# A nanobody against a tetratricopeptide repeat protein

The target was a tetratricopeptide (TPR) repeat protein from Nocardiopsis algeriensis, or possibly one domain of it. Its site lay almost entirely on helices and combined nonpolar side chains with polar and charged ones.

Target sequence: MAWTNLGTALQQLRRFDEAIDAHTRAQQTFHQVGDAHREAMAWLGLGLDHANAGAREEAVKALSQAVPLFEVSGDDHTAAAVRDLIAQIQGNPD

Starting nanobody (VHH): QVQLVESGGGLVQAGDSLTLSCAASGRTSSVPSAGWFRQHPGKEREFVASILLRLGMTYYADSVKGRFTISRDDVKNMVYLQMNSLKPEDTAVYYCAASKRFSYELSEDEVDYWGQGTQVTVSS

Co-folded model of the target and the binder:
């Protein structure tokens, strides 16, 4: 029983690391090629990964990077939704 | 503690449209992702559609793309599935699902809360 619980927790932590690694690679790639909208989506993914992992400050930092990239690529609708999500995370601890 | 209650199922003819509704109650702010799954007779539950509720981003199984639309009303805590151009192959029990995780395409192992299911039957 105790070994199963530890194994589950480690798998969950590893899945978060895998998601963060994948979105980090995507963000860097789209930054290098100058694709602002896809870079914004990668920053959004990073923010959600951190939120899922309970890392609220890291989530807000990543989401805040996504907002101006959505704006410069013409996706103001998504930028506004991400701003609202940031406010929700900062206003609702836990 | 989130409760999900589906409605809108029934018997329709091939080519018809049908809208399923899912009413959420309880600590609904704790579930950022919602979606629909379906279960054909004798088969495992399969993903149909999901939505990141606050972001409004939607995802669909290939078998329903272009025919089904998921949407939500955050004020009323409702999630909808508009099903157009229904086929006999769409016959299944449809389940509303919600997750405590932000998930793009919702997987069954990420689902924290299930509804009781609503039957959709599409006759030829």
């Amino acid at each position: 029983m105790a070994w199963t619980n530890l194994g589950t927790a480690l798998q969950q932590l590893r899945r978060f690391d895998e998601a963060i690694d994948a979105h980090t690679r995507a963000q860097q790639t789209f930054h290098q090629v100058g694709d602002a909208h896809r870079e914004a989506m990668a920053w959004l993914g990073l923010g959600l990964d951190h939120a899922n992992a309970g890392a609220r400050e890291e989530a807000v930092k990543a989401l805040s990077q996504a907002v101006p990239l959505f704006e410069v690529s013409g996706d103001d609708h998504t930028a506004a939704a991400v701003r609202d999500l940031i406010a929700q995370i900062q206003g609702n601890p836990d | 503690q989130v409760q999900l209650v589906e409605s809108g199922g029934g018997l329709v003819q091939a080519g018809d449209s049908l809208t399923l509704s899912c009413a959420a109650s309880g600590r609904t702010s704790s579930v950022p992702s919602a979606g629909w799954f379906r279960q054909h007779p004798g088969k495992e539950r399969e993903f149909v559609a999901s939505i990141l509720l606050r972001l409004g981003m939607t995802y669909y199984a290939d078998s329903v793309k272009g025919r089904f639309t998921i949407s939500r009303d955050d004020v009323k805590n409702m999630v909808y599935l508009q099903m157009n151009s229904l086929k006999p192959e769409d016959t299944a029990v449809y389940y509303c699902a919600a997750s405590k995780r932000f998930s793009y395409e919702l997987s069954e192992d990420e689902v924290d809360y299930w509804g009781q299911g609503t039957q959709v039957t599409v006759s030829s």

None of these binders was made or assayed; structures and outcomes alike were computed. Numbering is sequential along each chain and follows no antibody scheme.

At the start, the binder's CDR2 set Leu55 against target Leu44, Leu48, Ala81, Val82 and Leu85, and Met57 against target Met41 and Leu44. From CDR3, Phe102 lay against target Leu48, Ala51, Asn52 and Leu85. Each round applied replacements to the best binder so far, the incumbent.

## 1. Arg54→Ser + Arg101→Pro + Phe102→Trp + Tyr104→Asp

This variant was predicted to perform far worse than the incumbent. It had no reliable pose, so its contacts were unknown. The replacements removed Arg54's hydrogen-bonding side chain from beside target Gln88 and put a charge where Tyr104 had met target Leu48, both plausible costs.

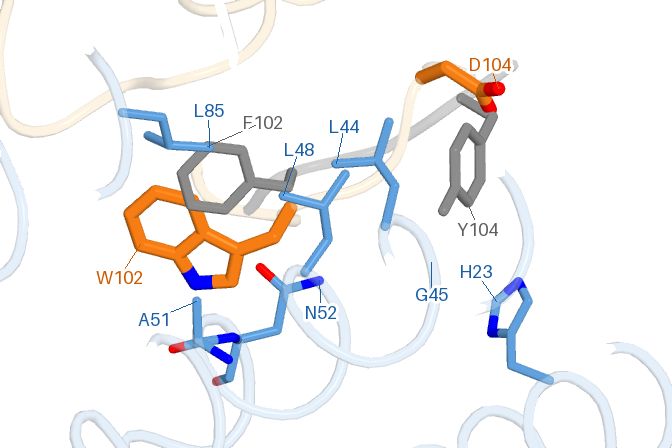
Phe102→Trp + Tyr104→Asp laid onto the earlier pose near target Leu48 and Leu85, with old side chains gray, new ones orange and target residues blue. Only one of the repeated predictions is pictured each time, with dashes for its possible hydrogen bonds; a bond that most other predictions lack is treated as absent in the text.

## 2. Arg54→His + Leu55→Ala + Phe102→Tyr + Tyr104→His

For this variant, modelled binding deteriorated. The pose shifted, Ala55 reached only target Asp84 and Leu85, and His104 merely grazed the surface. Alanine was probably too short to fill the space leucine had occupied, although its effect was not isolated.

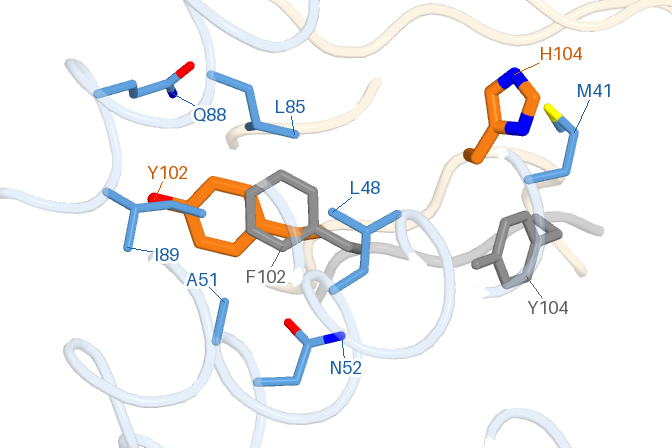
Phe102→Tyr + Tyr104→His, with target Met41, Leu48, Asn52 and Leu85.

## 3. Leu52→Pro + Arg54→Glu + Phe102→Leu + Tyr104→Leu

The computed consequence of these replacements was much worse binding. No dependable pose emerged. Both aromatic rings that had met target Leu48 were gone, and proline may have distorted CDR2.

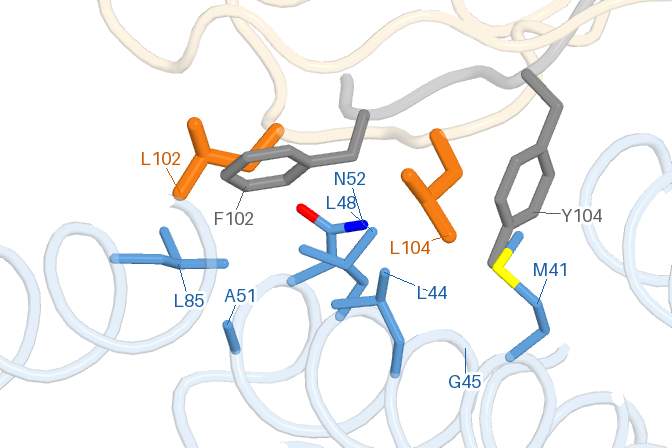
Phe102→Leu + Tyr104→Leu, with target Leu44, Leu48 and Asn52.

## 4. Arg101→Leu + Tyr104→Met

Following these replacements, the target was expected to be bound about as well as by the incumbent, which stayed. Leu101 removed a positive charge from beside target Arg15 and touched target Phe16 and Asn52. However, Met104 only brushed the surface and Leu55 lost target Leu85, so gains and losses may have cancelled.

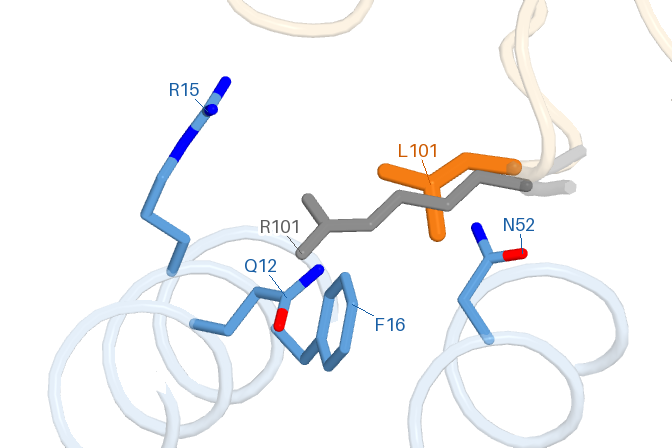
Arg101→Leu, with target Arg15, Phe16 and Asn52.

## 5. Leu55→Ile + Phe102→Leu + Tyr104→Phe + Asp109→Glu

When the binder carried this set, its predicted affinity fell. In a shifted pose, Ile55 retained only target Leu85, and Leu102 only its backbone hydrogen bond to target Asn52. Phe104 reached target Met41 and Leu44, but Glu109 did not maintain the salt bridge to target Arg15.

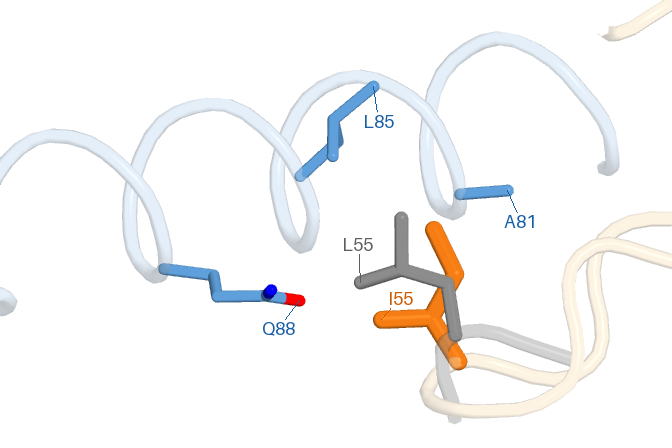
Leu55→Ile near target Ala81, Leu85 and Gln88, with the old binder laid onto the new pose.

## 6. Leu55→Phe + Met57→Leu + Arg101→Gly + Phe102→Tyr

With these replacements, the binder's modelled hold loosened greatly. No trustworthy pose was available to explain why. Phe55 may have crowded the patch around target Val82, while glycine may have made CDR3 too flexible.

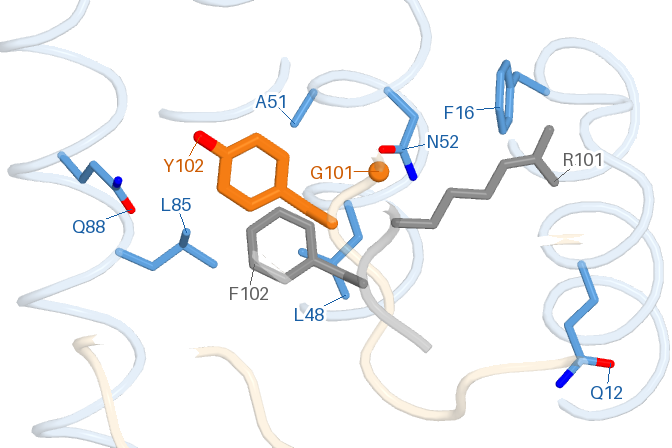
Arg101→Gly + Phe102→Tyr, with target Phe16, Leu48 and Asn52.

## 7. Arg54→Ile + Arg101→Leu + Ser103→Val + Glu110→Val

This variant was predicted to outperform the incumbent, and it took its place. Ile54 exchanged a hydrogen bond to target Gln88 for packing against target Asp84, Leu85 and Gln88. Leu101 lay against target Arg14, Phe16 and Asn52, while both new valines made only glancing contact.

Added nonpolar contact and relief of charge repulsion apparently outweighed the loss of Asp109's salt bridge to target Arg15. No single replacement could be credited, and Leu101 had already appeared in a neutral pair in round 4.

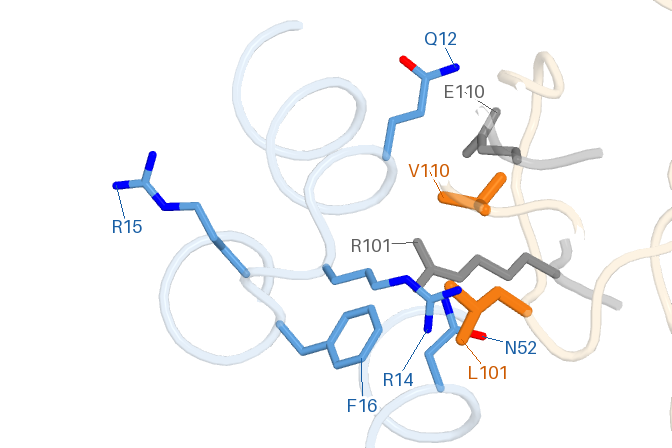
Arg101→Leu + Glu110→Val, with target Gln12, Arg14, Arg15 and Phe16.

## 8. Tyr104→Phe + Val110→Thr

For this variant, computed binding remained about the same, and neither replacement was kept. To tyrosine's contacts with target Thr8 and Leu48, Phe104 added target Met41, Leu44 and Gly45 and a backbone hydrogen bond to target Gln11. Thr110 met target Gln12. Perhaps offsetting this, Leu55 lost target Leu48, and Phe102 stopped packing against target Asn52.

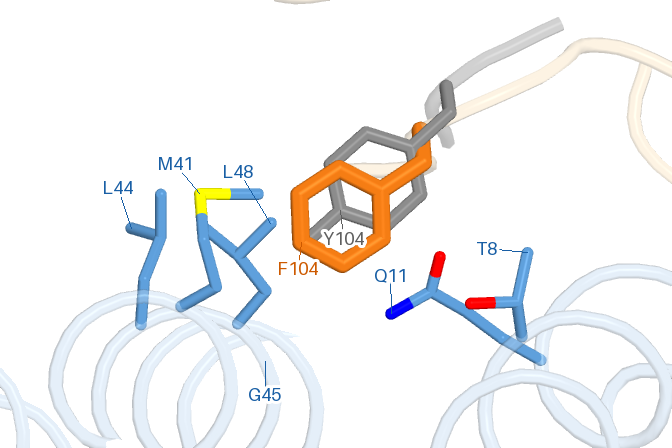
Tyr104→Phe, with target Thr8, Gln11, Met41 and Leu48.

## 9. Arg27→Asn + Val110→Trp

The predicted consequence of this pair was worse binding. Trp110 rested on target Gln12 and Arg15, Leu55 lost target Leu48, and position 27 in CDR1 had no lasting contact before or after. These contacts did not clearly explain the decline.

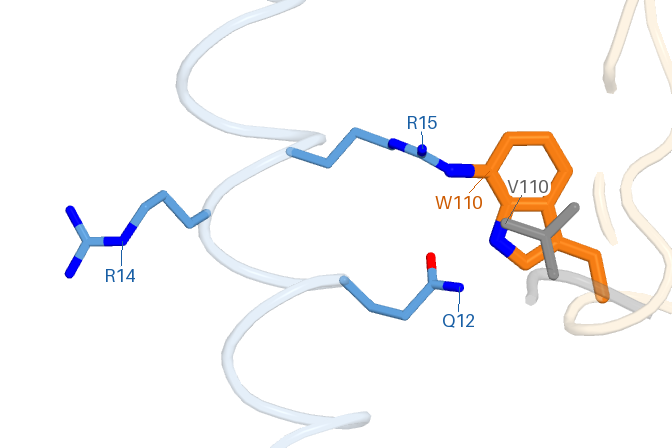
Val110→Trp, with target Gln12, Arg14 and Arg15.

## 10. Ser29→Arg + Leu101→Met + Tyr104→Asp + Glu105→Phe

Following these replacements, the target was expected to be bound less well than by the incumbent. Asp104 gave up target Thr8 and Leu48, Met101 lost target Arg14, and Phe105 lacked glutamate's backbone hydrogen bond to target Gln12. A short carboxylate, costly to strip of water, probably suited the largely nonpolar surface facing position 104 poorly.

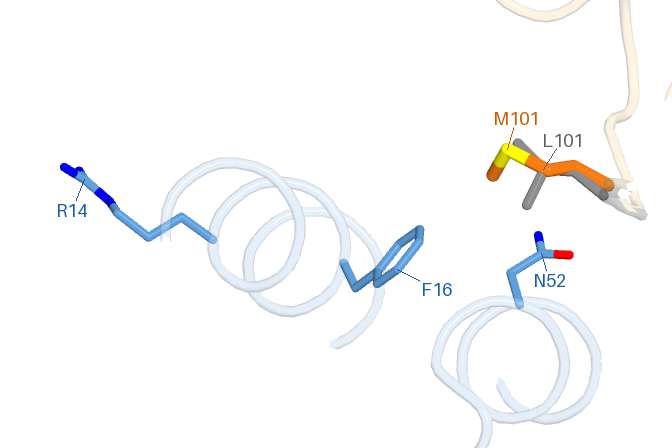
Leu101→Met, with target Arg14, Phe16 and Asn52.

## 11. Leu55→Ile + Leu101→Phe + Phe102→Tyr + Tyr104→Leu

When the binder carried this set, its predicted affinity held roughly steady, and the incumbent stayed. Phe101 and Tyr102 preserved their predecessors' contacts. Ile55 kept only target Ala81 and Leu85, but Leu104 met target Leu44 and Leu48, and CDR3 gained hydrogen bonds to target Gln11 and Gln12, possibly in compensation.

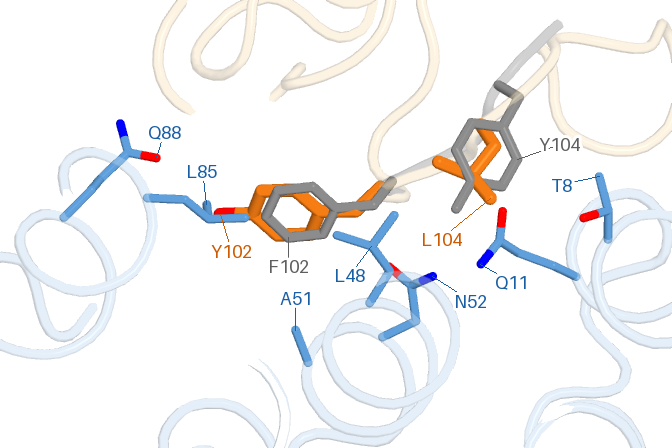
Phe102→Tyr + Tyr104→Leu, with target Gln11, Leu48, Asn52 and Leu85.

## 12. Leu101→Met + Val103→Thr

With this pair, the binder's modelled hold loosened sharply. Thr103 formed hydrogen bonds to target Gln11 and Gln12, but Met101 lost target Asn52, Phe102 stopped packing against target Leu48 and Asn52, and Leu55 also left target Leu48. New hydrogen bonds must compete with water, and these evidently did not repay the lost packing.

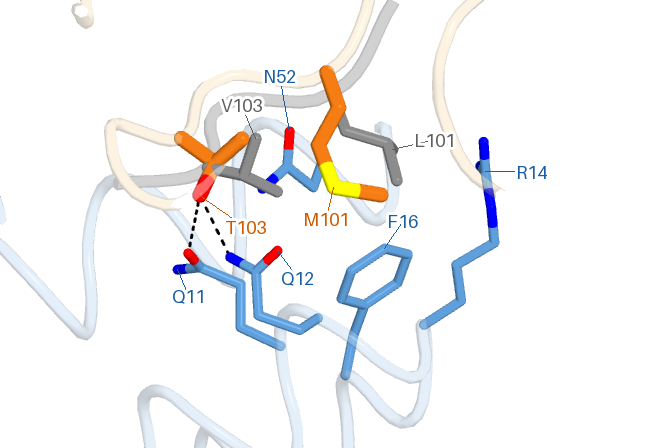
Leu101→Met + Val103→Thr, with target Gln11, Gln12, Phe16 and Asn52.

## 13. Tyr104→Phe + Glu105→Lys

This variant was predicted to perform better and became the incumbent. The gains at Phe104 and losses at Leu55 and Phe102 repeated those of round 8. Lys105 kept its backbone hydrogen bond to target Gln12 and now also lay against it, while binder Leu106 and Ser107 gained hydrogen bonds to the same residue. The contrast with round 8 suggested a contribution from lysine, though that round had also altered position 110.

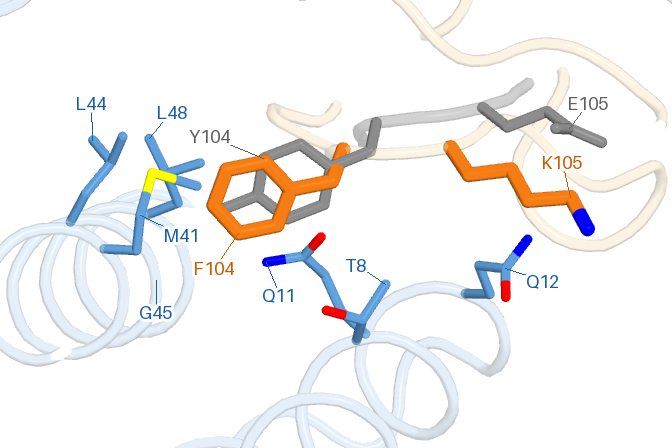
Tyr104→Phe + Glu105→Lys, with target Gln11, Gln12, Met41 and Leu48.

## 14. Leu52→Ser + Ile54→Val + Phe102→Trp + Asp112→Glu

For this variant, computed binding deteriorated. The pose shifted, Trp102 left target Leu48 and reached target Gln88, Ile89 and Asn92, and Met57 lost target Met41 and Leu44. Val54 met only target Leu48, while Glu112 preserved the salt bridge to target Arg14. The larger ring may have helped displace CDR2.

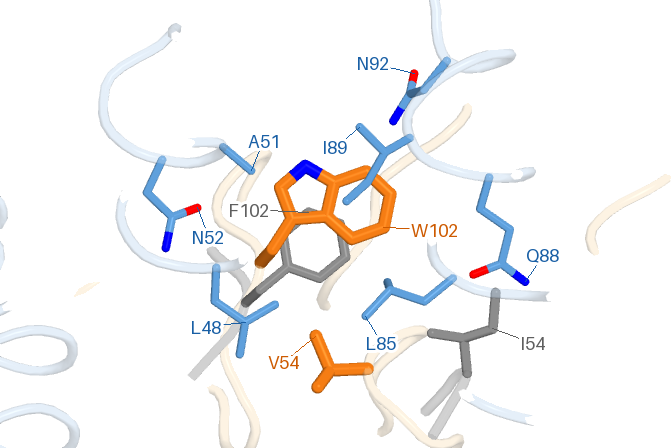
Ile54→Val + Phe102→Trp, with target Leu48, Leu85, Gln88 and Ile89.

## 15. Pro32→Arg + Leu52→Ile + Leu55→Met + Asp109→Lys

The predicted consequence was improved binding, and all four replacements were carried forward. Lys109 added packing against target Leu13 while retaining a backbone hydrogen bond to target Arg14. Met55 kept leucine's partners, Ile52 still skimmed target Leu48, and Arg32 made no stable contact. The contacts thus explained the gain only in part.

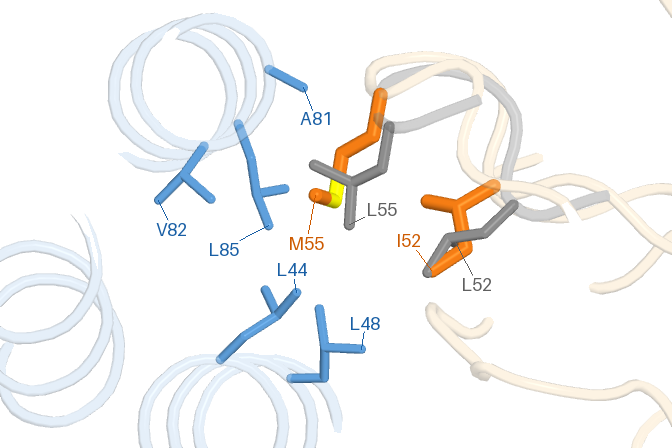
Leu52→Ile + Leu55→Met, with target Leu44, Leu48, Val82 and Leu85.

## 16. Phe102→Leu + Ser107→Thr

Following this pair, the target was expected to be bound worse than by the incumbent. Leu102 no longer reached target Ala51. Thr107 kept serine's contacts, but binder Lys105 and Leu106 lost their backbone hydrogen bonds to target Gln12. Either the missing ring or the added methyl group could have unsettled the loop.

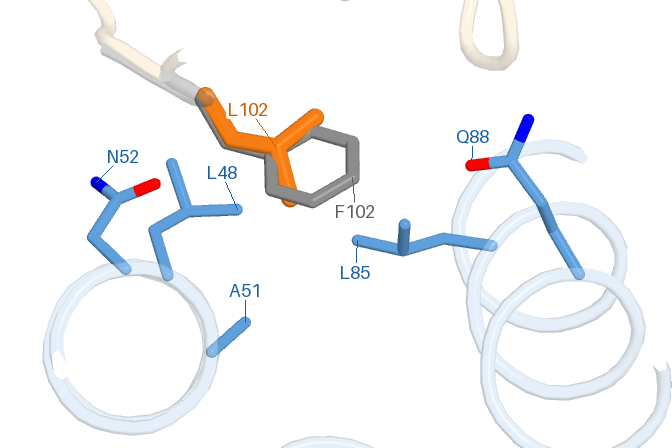
Phe102→Leu, with target Leu48, Ala51, Asn52 and Leu85.

## 17. Leu101→Thr + Val103→Gln + Phe104→Tyr + Ser107→Tyr

When the binder carried this set, its predicted affinity fell steeply. The pose shifted, leaving Thr101 with only target Asn52 and Tyr104 with only target Met41. Gln103 lost target Gln11, and Tyr107 lost target Gln12. Tyrosine was possibly too bulky for a place where serine had bonded to the target's backbone.

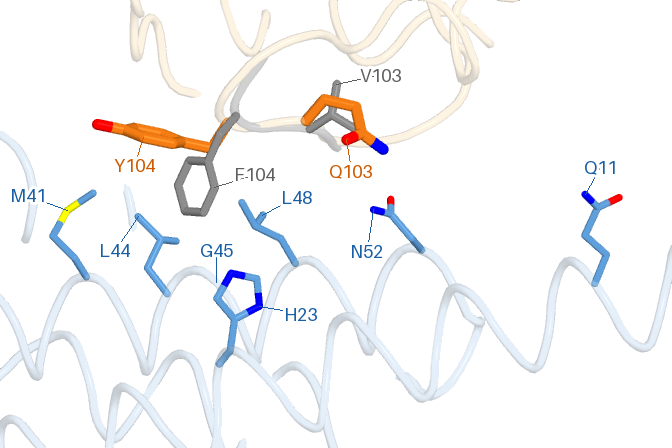
Val103→Gln + Phe104→Tyr, with target Gln11, Met41, Leu48 and Asn52.

## The final design and the target's preferences

The best design was that of round 15, which included the replacements of rounds 7 and 13. It was predicted to bind far better than the start, through a confidently modelled interface.

Final sequence: QVQLVESGGGLVQAGDSLTLSCAASGRTSSVRSAGWFRQHPGKEREFVASIILIMGMTYYADSVKGRFTISRDDVKNMVYLQMNSLKPEDTAVYYCAASKLFVFKLSEKVVDYWGQGTQVTVSS

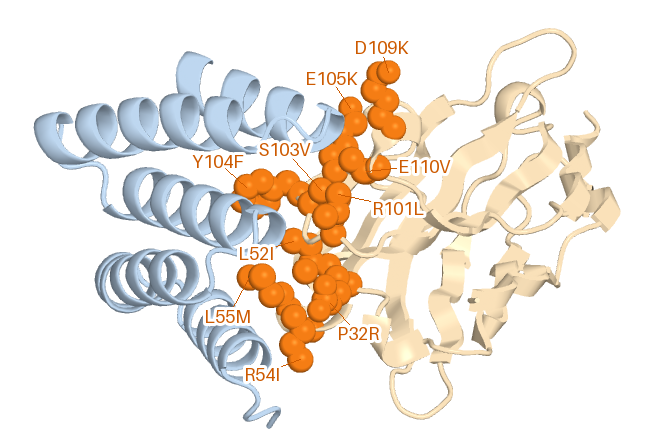
The final complex, with the target pale blue, the binder pale orange and side chains differing from the start as orange spheres.

The predictions favored nonpolar coverage of the helical face around target Leu44, Leu48 and Leu85. The binder supplied this with Ile54, Met55 and Met57 in CDR2 and phenylalanines at 102 and 104 in CDR3, although Tyr102 and Leu104 were tolerated in one combination. Beside target Arg14 and Phe16, the favored designs had leucine at 101, with phenylalanine also tolerated.

Along target Gln11 to Arg14, they favored valines at binder positions 103 and 110, lysines at 105 and 109, a small Ser107 and an acidic residue at 112, with the CDR3 backbone providing much of the hydrogen bonding.

They disfavored combinations containing alanine or phenylalanine at 55, methionine, threonine, glycine or proline at 101, leucine or tryptophan at 102, polar replacements for Val103, or aspartate at 104. Because every replacement came with others, these were warnings about combinations, and no residue was shown to be harmful alone.